The target was a DUF2267 domain-containing protein from Streptomycetaceae.

Target sequence: MRYEEMTGLVQARAQLPDRQSAERAVRATLETLAERIPDGLADHMAAQLPHEAAEPLRRVAASHEGSPEERAYRRDHGERFDLTGFAGRIAWRTEHTEEEALREAAAFFEVLDSAVDPELMEKLYGVLPNDIRELLPESRAEQSAPPE

Starting binder sequence: DRERREREIEEVEREMRALTRQFRPYRRRRIAAAAELGLDPARAASADDPVTRLHRARLRMLFRRWKRLRRQ

Co-folded model of the target and the binder:
Amino acid sequence: MRYEEMTGLVQARAQLPDRQSAERAVRATLETLAERIPDGLADHMAAQLPHEAAEPLRRVAASHEGSPEERAYRRDHGERFDLTGFAGRIAWRTEHTEEEALREAAAFFEVLDSAVDPELMEKLYGVLPNDIRELLPESRAEQSAPPE
Amino acid sequence: DRERREREIEEVEREMRALTRQFRPYRRRRIAAAAELGLDPARAASADDPVTRLHRARLRMLFRRWKRLRRQ
Repeated sequence: MRYEEMTGLVQARAQLPDRQSAERAVRATLETLAERIPDGLADHMAAQLPHEAAEPLRRVAASHEGSPEERAYRRDHGERFDLTGFAGRIAWRTEHTEEEALREAAAFFEVLDSAVDPELMEKLYGVLPNDIRELLPESRAEQSAPPE
Repeated sequence: DRERREREIEEVEREMRALTRQFRPYRRRRIAAAAELGLDPARAASADDPVTRLHRARLRMLFRRWKRLRRQ
């Protein structure tokens, strides 16, 4: 998936007013995601994304701060924060509300699901806490679950 | 039925906007205070204090309802 296609799909799904707003949402979500997940998973995602989307993932992974113990923990587990912390960081980076950040992030993950391998999405689901998983598209278990 | 669900979605979105609008000044003050101390503003944006915890619980409940309504 090309970067322009990705930002265009996020713009449409999140009903954002222009391309610049969509780019900010995409980059803010990727920066925040890179802070929350292990560096190995971020690098795996970066390898499947266009260069402009891969850059924030790699930059965060390369720039952990703190003691050697803190950096090692972030490398292996990511920084621990919940769904509203996730939204709070996106809101701060975009100057949007947390409500807008949640909707923008949900739109981003729908686009991401079509951009990367299903195995990668399953790994992402496995490392995220239950509340942040709510941003992800419906699982295959959900797709085979009860009728409408 | 579809029209009722759409009205419920709009109501939840309105509630989430109101909640986050009330919280935004508090978060901005926390981030500004962290910046004055040379601390990481991203961590301040996701800080875990009593006011933020209450806001977090309320917002998460509304977002779960929003996701459920859109799923149908």

All structures and effects described here come from a prediction model rather than from measurement, and real binding may differ.

## Design 1: Lys67

The first edit put glutamate in place of the binder's Lys67, which hydrogen-bonded to the backbone of the target's Glu134. Compared with the starting binder, the initial reference, this was expected to reduce affinity, and it was dropped. Glu67 only grazed the target's Glu134 and Leu135. A negative charge was probably unwelcome so near an acidic side chain.

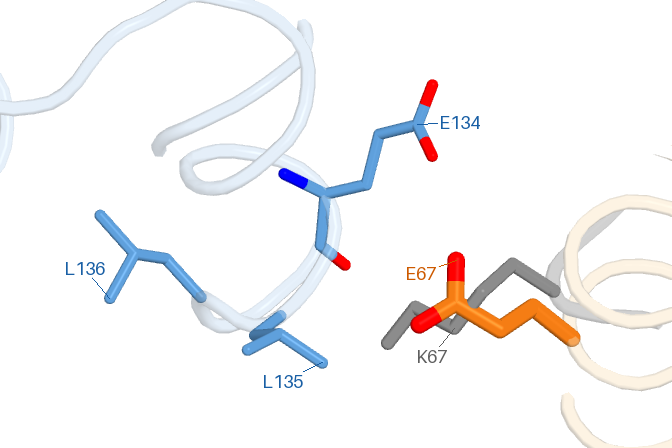
Glutamate in place of Lys67 near the target's Glu134, Leu135 and Leu136, with the old side chain gray, the new one orange and target residues blue. Each close-up shows one of several predicted models, with close polar atoms joined by dashes; the discussion ignores those that don't recur across predictions.

## Design 2: Phe63, Arg64 and Arg71

Methionine went in place of Phe63, glutamine in place of Arg64 and lysine in place of Arg71. The phenylalanine lay against the target's Leu83, Leu102 and Leu135, while the arginines formed salt bridges with its Glu134 and Glu138, respectively. A large reduction in affinity was expected, and the reference stood. The model could not place this binder reliably. Losing an aromatic ring and a positive charge together may have been too costly, but the edits could not be separated.

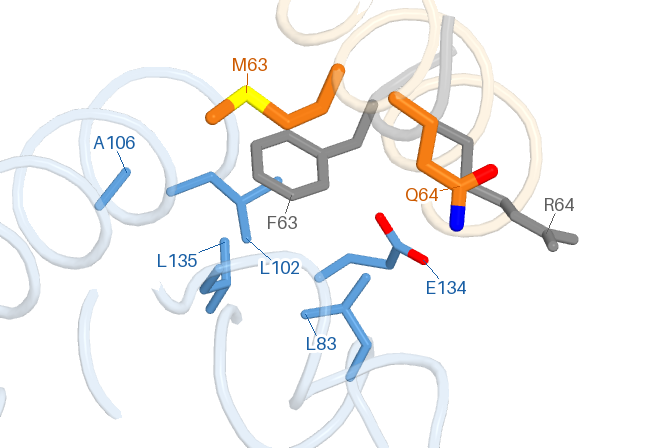
Methionine in place of Phe63 and glutamine in place of Arg64, with the target's Leu83, Leu102, Glu134 and Leu135.

## Design 3: Arg24 and Arg60

This design had lysine in place of both Arg24, which hydrogen-bonded to the target's backbone at Glu95, and Arg60, which touched the target's Asp131 and paired with its Glu134. The edits were expected to enhance affinity greatly, and both entered the reference. Lys24 kept the backbone bond, while Lys60 rested against the target's Thr84 and formed a salt bridge with its Asp131. The target's Glu98 also changed salt-bridge partners, from the binder's Arg27 to Arg56. The shorter Lys60 may have fitted its acidic surroundings better, although neither edit was tested alone.

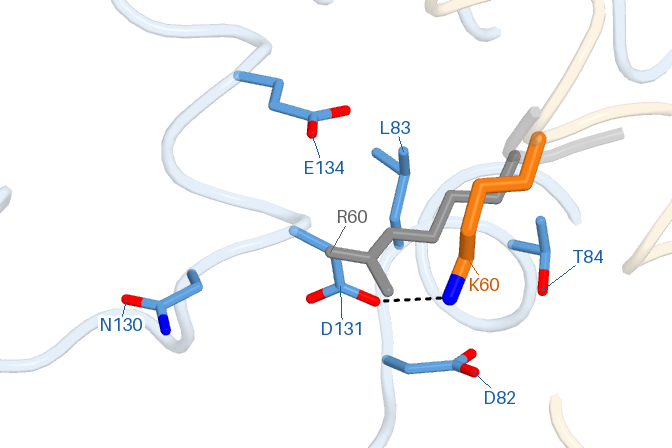
Lysine in place of Arg60, with the target's Thr84, Asp131 and Glu134.

## Design 4: Ala42

Proline was introduced in place of Ala42, in the binder's second helix. The alanine touched the target's Trp92 and made a backbone hydrogen bond to its Arg89. Affinity was expected to fall sharply, so the edit was left behind. Pro42 met the target's Trp92 and Arg93 without the bond to Arg89, and the binder's Lys24 and Arg27 lost their bonds to the target's backbone. Such scattered losses suggested a shift in how this binder sat, more than a simple local clash.

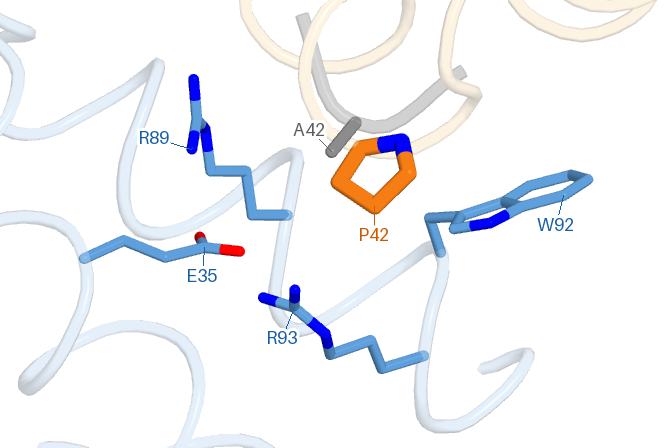
Proline in place of Ala42, with the target's Arg89, Trp92 and Arg93.

## Design 5: Ser46 and Arg64

The edits were lysine in place of Ser46 and tyrosine in place of Arg64. The serine nestled against the target's Phe81, Gly85 and Arg89, hydrogen-bonding to the last, and Arg64 paired with the target's Glu134. Together they were expected to reduce affinity greatly, and neither was kept. No dependable binding arrangement emerged. A long, positive side chain may have been crowded and repelled beside Arg89, though the charge removed at position 64 could also have mattered.

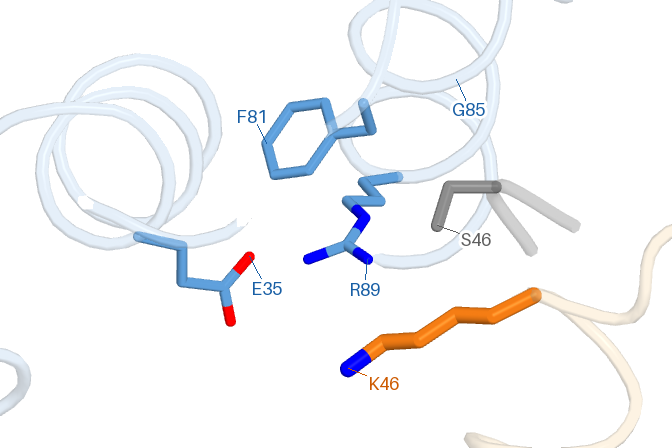
Lysine in place of Ser46, with the target's Phe81, Gly85 and Arg89.

## Design 6: Ala42

Here asparagine stood in place of Ala42, the binder's contact with the target's Trp92 and Arg89. The expected result was reduced affinity, and alanine stayed. Asn42 hydrogen-bonded to the target's Glu35 and touched its Arg89, but gave up the backbone bond and the Trp92 contact. The binder's Arg43 also came close to the like-charged Arg89. A polar side chain seemed a poor exchange for nonpolar contact with the tryptophan.

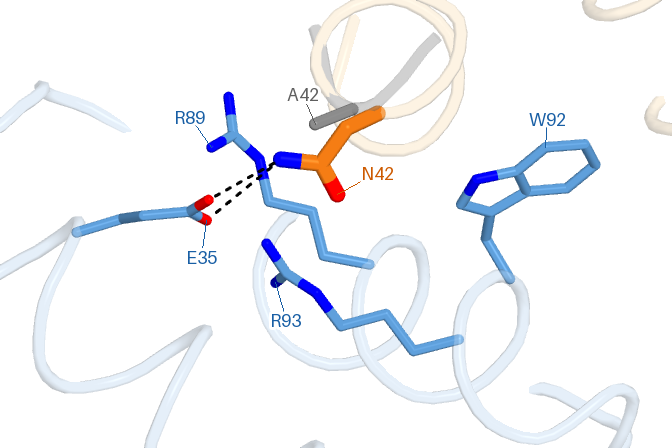
Asparagine in place of Ala42, with the target's Glu35, Arg89 and Trp92.

## Design 7: Phe63

A single edit put glutamate in place of Phe63, whose ring sat among the target's Leu83, Leu102 and Leu135. It was expected to reduce affinity severely and was discarded. The binder's position became uncertain. Leucines offer a carboxylate nothing to replace the water it sheds on burial, which probably compounded the loss of the ring.

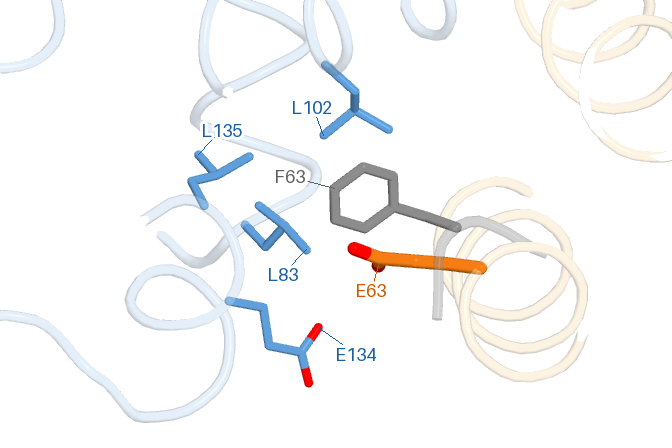
Glutamate in place of Phe63, overlaid on the reference's pose, with the target's Leu83, Leu102 and Leu135.

## Design 8: Ile31, Leu59 and Lys60

This design combined valine in place of Ile31, isoleucine in place of Leu59 and arginine in place of Lys60. On the target, Ile31 touched Trp92, Leu59 touched Glu98 and Leu102, and Lys60 met Thr84 and Asp131. Much lower affinity was expected, leaving the reference unchanged. The model found no convincing complex. Each edit preserved chemical class, so side-chain shape probably mattered, though which position suffered was unclear.

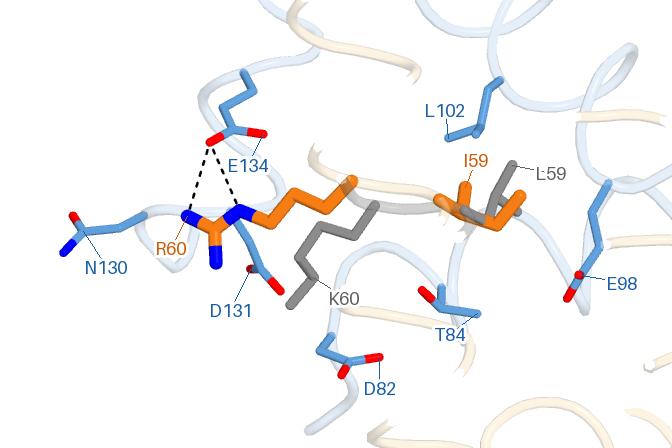
Arginine in place of Lys60 and isoleucine in place of Leu59, with the target's Thr84, Glu98, Leu102 and Asp131.

## Design 9: Lys67

Methionine was tried in place of Lys67, which still hydrogen-bonded to the backbone of the target's Glu134. This edit was expected to enhance affinity and was carried into the reference. Met67 leaned on the target's Ala106, while the binder's Arg71 exchanged its salt bridge with the target's Glu138 for a bond to the backbone of Leu136. The lysine's hydrogen bond thus appeared dispensable. Taken with the glutamate result, this suggested a site that preferred a flexible, nonpolar side chain.

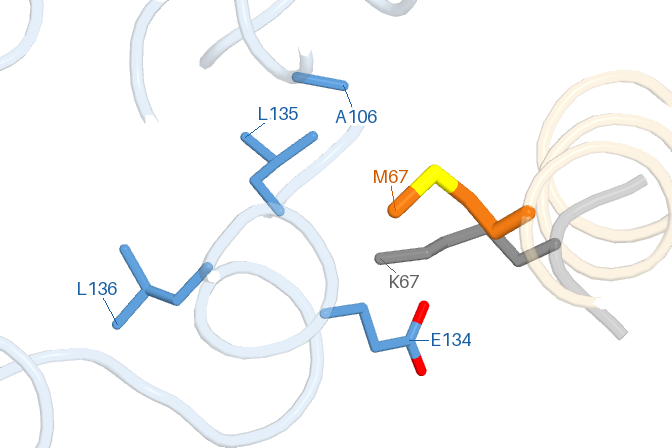
Methionine in place of Lys67, with the target's Ala106, Glu134, Leu135 and Leu136.

## Design 10: Met16, Leu59 and Trp66

The edits were aspartate in place of Met16, histidine in place of Leu59 and alanine in place of Trp66. Met16 had contacted the target's Glu99, Leu59 its Glu98, Glu99 and Leu102, and Trp66 its Arg103. Expected affinity dropped steeply, and all were set aside. The complex could not be modelled with confidence. Plausible causes included the loss of nonpolar surface along this target helix and an aspartate facing Glu99.

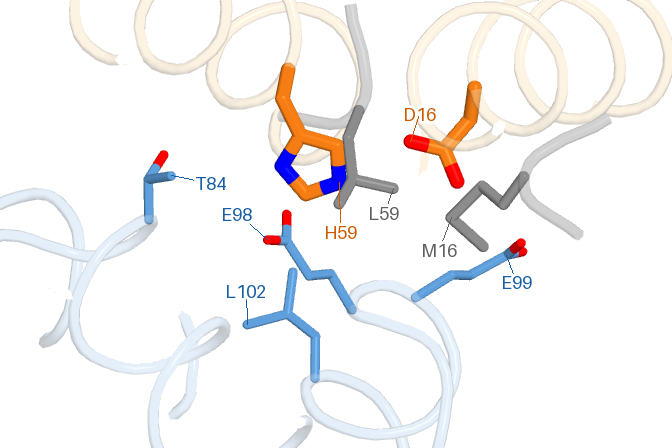
Histidine in place of Leu59 and aspartate in place of Met16, with the target's Glu98, Glu99 and Leu102.

## Design 11: Arg27, Ser46 and Arg56

Valine went in place of Arg27, arginine in place of Ser46 and leucine in place of Arg56. Both original arginines reached the target's Glu98, Arg56 through a salt bridge, and Ser46 hydrogen-bonded to the target's Arg89. The combination was expected to reduce affinity greatly and went no further. Its placement was unreliable. Positive charge had been taken from an acidic site and added beside a basic one, and either change could have been responsible.

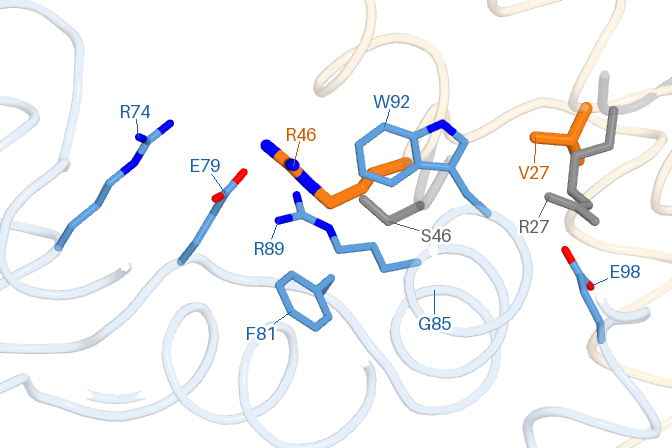
Arginine in place of Ser46 and valine in place of Arg27, overlaid on the reference's pose, with the target's Gly85, Arg89, Trp92 and Glu98.

## Design 12: Phe23 and Ala42

This design had isoleucine in place of Phe23, which touched the target's Glu98, and proline in place of Ala42, which met its Arg89 and Trp92. A large loss of affinity was expected, so the reference held. The result resembled that of proline alone, but with no trustworthy structure, the contacts could not explain it.

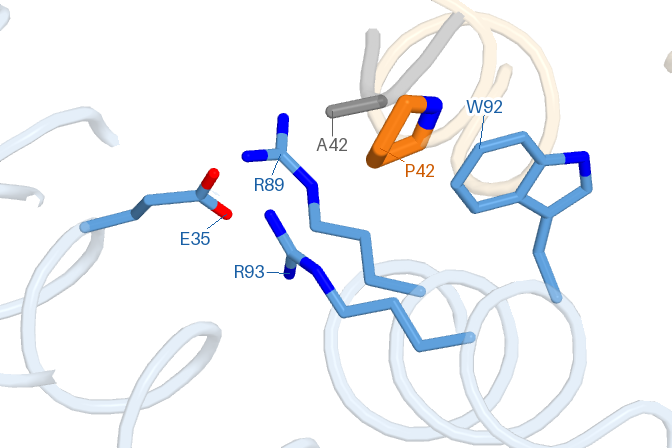
Proline in place of Ala42, with the target's Glu35, Arg89 and Trp92.

## Design 13: Arg27, Ala45 and Phe63

Leucine was put in place of Arg27, valine in place of Ala45 and methionine in place of Phe63. On the target, Arg27 touched Ala91 and Glu98 and bonded to the His96 backbone, Ala45 touched Arg89 and Trp92, and Phe63 touched Leu102 and Leu135. These edits were expected to reduce affinity substantially and were not retained. Leu27 made no lasting contact. Val45 additionally reached the target's Gly88, but the binder's Ala42 lost its hold on Arg89. Met63 met the target's Leu83, Thr84 and Leu102 while leaving Leu135. Any of these losses might have contributed.

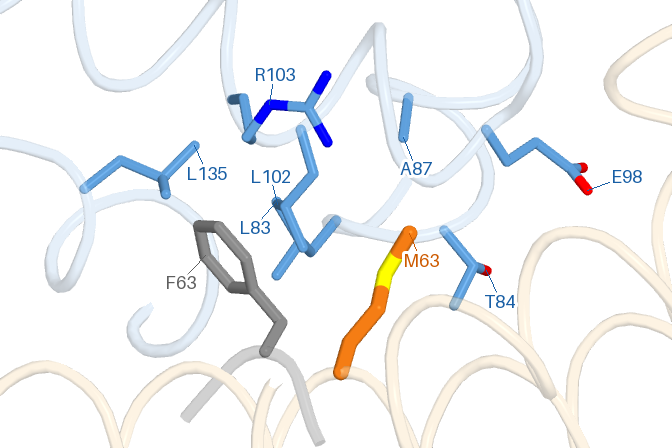
Methionine in place of Phe63, with the target's Leu83, Thr84, Leu102 and Leu135.

## Design 14: Phe63

Isoleucine in place of Phe63 was the only edit, at the contact with the target's Leu102 and Leu135. Affinity was expected to be far lower, and phenylalanine remained. The model gave no secure placement. Being hydrophobic was apparently not enough, and a shorter, branched side chain probably could not span the leucines as the flat ring did.

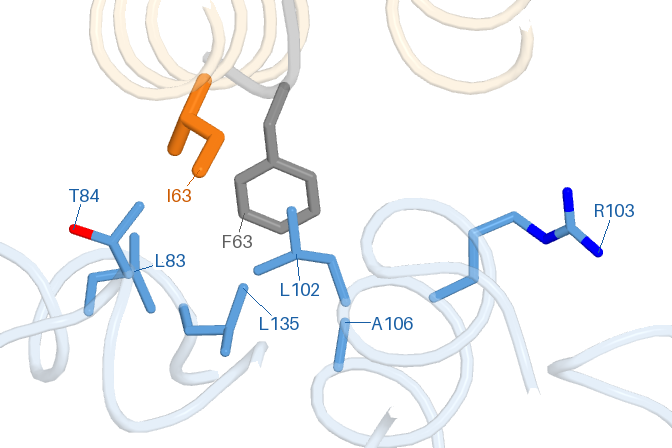
Isoleucine in place of Phe63, with the target's Leu83, Leu102 and Leu135.

## Design 15: Arg43, Leu59 and Arg71

This design carried lysine in place of Arg43, glutamate in place of Leu59 and lysine in place of Arg71. Arg43 paired with the target's Glu79, Leu59 lay against its Glu98, Glu99 and Leu102, and Arg71 bonded to its backbone at Glu134 and Leu136. The set was expected to reduce affinity greatly and was dropped. How it would dock was left unresolved. An acid at position 59, facing the target's glutamates, was a likely cause, though it was not isolated.

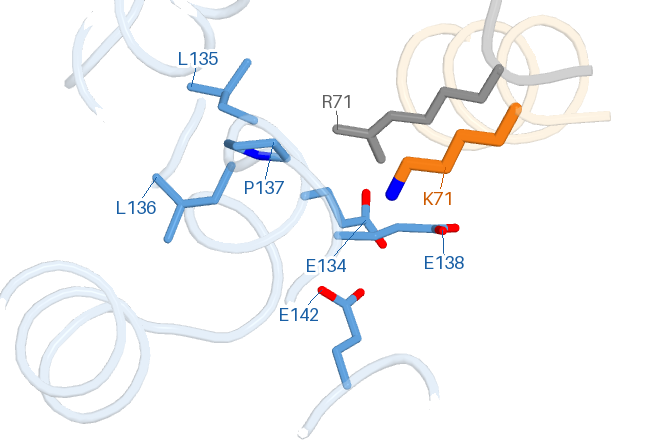
Lysine in place of Arg71, with the target's Glu134, Leu136 and Glu138.

## Design 16: Glu13, Val51 and Met61

The edits were tyrosine in place of Glu13, alanine in place of Val51 and glutamate in place of Met61. None of these binder residues had consistently touched the target. The design was expected to enhance affinity and became the reference. Tyr13 lay against the target's Glu99 and Arg103, and the binder's Thr20 gained a hydrogen bond to Glu99, while Ala51 and Glu61 stayed out of contact. The tyrosine plausibly helped by extending the interface and removing an acid near Glu99, but indirect effects of the other edits could not be excluded.

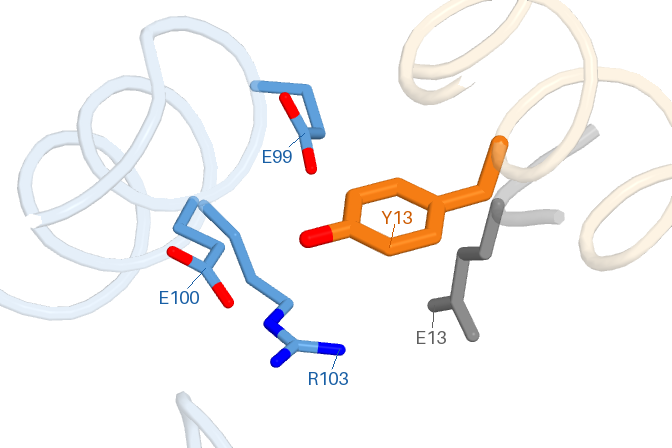
Tyrosine in place of Glu13, with the target's Glu99, Glu100 and Arg103.

## Design 17: Glu10, Thr20 and Arg64

Arginine went in place of Glu10, glycine in place of Thr20 and glutamate in place of Arg64. Glu10 had no regular partner, Thr20 touched the target's Glu98 and hydrogen-bonded to its Glu99, and Arg64 rested on its Glu134. A reduction in affinity was expected, and the edits were not kept. Arg10 remained out of contact, Gly20 only brushed the target's Thr97 and Glu99, and Glu64 sat close to the like-charged Glu134. That repulsion may have added to the cost of removing the threonine's contacts.

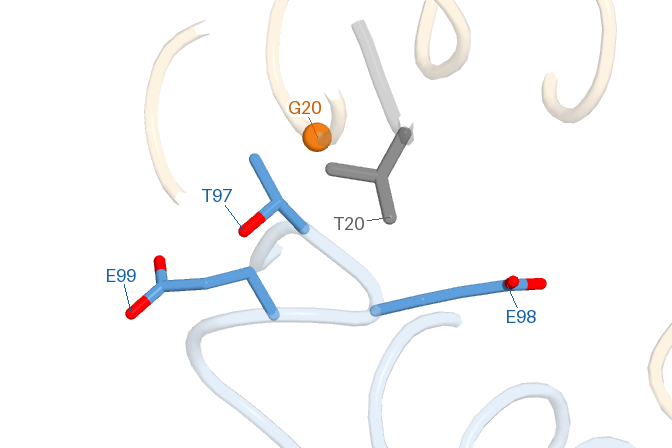
Glycine in place of Thr20, with the target's Thr97, Glu98 and Glu99.

## Design 18: His55, Trp66 and Arg70

This design had asparagine in place of His55, aspartate in place of Trp66 and valine in place of Arg70. His55 hydrogen-bonded to the target's Glu98, Trp66 lay against its Arg103, and Arg70 skimmed its Ala106 and Glu110. Affinity was expected to decline greatly, so the reference stayed. No well-defined complex resulted. Aspartate could in principle pair with Arg103, but it lacked the broad face of tryptophan, a possible cause that the other edits left unconfirmed.

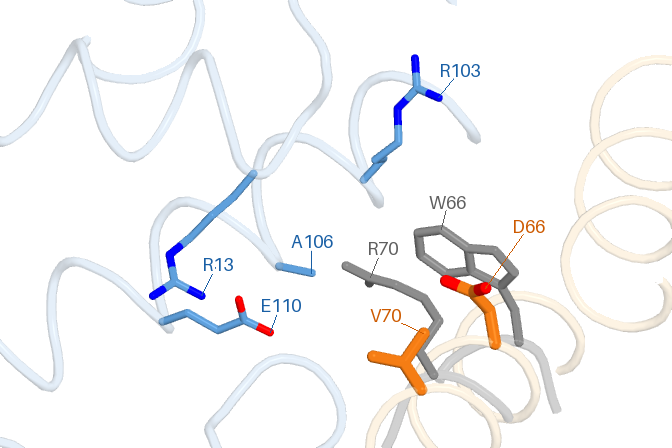
Valine in place of Arg70 and aspartate in place of Trp66, overlaid on the reference's pose, with the target's Arg103, Ala106 and Glu110.

## Design 19: Thr20, Phe23 and Ala42

Glycine in place of Thr20 was combined with isoleucine in place of Phe23 and proline in place of Ala42. Thr20 contacted the target's Glu98 and Glu99, Phe23 only just reached its Glu98, and Ala42 met its Arg89 and Trp92. Affinity was expected to stay about the same, and the reference was retained. Gly20 made only faint contact, Ile23 settled against Glu98, and Pro42 kept the alanine's contacts, including the backbone bond. The binder's Tyr13 gained a hydrogen bond to the target's Arg103. Proline's effect therefore seemed to depend on the surrounding sequence, and the contacts did not clearly explain why it was tolerated here.

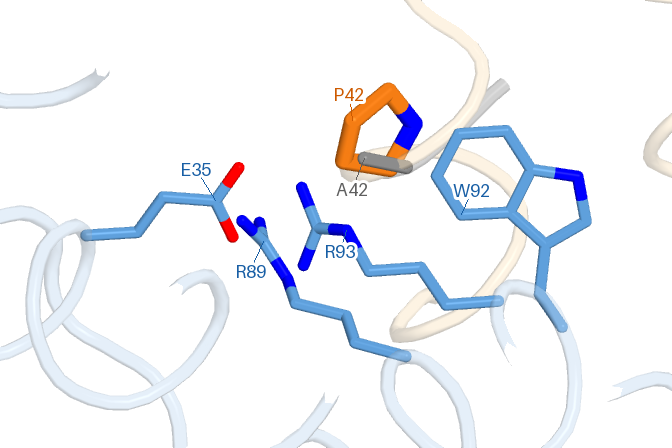
Proline in place of Ala42, with the target's Arg89, Trp92 and Arg93.

## What the predictions favored

Design 16 was the best overall and was expected to have much higher affinity than the starting binder. It carried Tyr13, Lys24, Ala51, Lys60, Glu61 and Met67, and its interface was predicted with confidence.

Final sequence: DRERREREIEEVYREMRALTRQFKPYRRRRIAAAAELGLDPARAASADDPATRLHRARLKELFRRWMRLRRQ

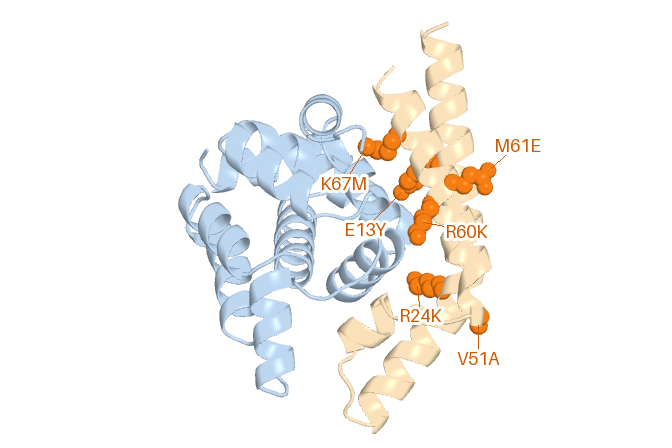
The final complex, with the target pale blue, the binder pale orange and side chains that differ from the start as orange spheres.

The predictions favored a nonpolar center on the binder's third helix. Phe63 against the target's Leu83, Leu102 and Leu135 had the clearest support, since even isoleucine was expected to reduce affinity greatly. Methionine at position 67, against the target's Ala106, was preferred to lysine or glutamate. Leu59 beside the target's Leu102 and Trp66 against its Arg103 also looked worth keeping, although they were only changed alongside other residues.

Around that center, the favored binder offered positive or hydrogen-bonding side chains to a largely acidic surface. Lys60 paired with the target's Asp82 and Asp131, Arg56 with its Asp82, and Arg43 with its Glu79. Arg27 and His55 met the target's Glu98, while Arg64 and Arg71 held the region around its Glu134. Tyr13 extended the contact along the target's Glu99 and Arg103. Against the target's Gly85, Arg89 and Trp92, the small side chains of the binder's Ala42, Ala45 and Ser46 were the safest choice, with Ile31 also covering the tryptophan.

The predictions argued against replacing the ring at binder position 63, placing an acid at 67, or putting asparagine at 42, where proline was also risky. On the less direct evidence of combined edits, they disfavored acids at 16, 59 and 64, which faced target glutamates, and long, positive side chains at 46, beside the target's Arg89.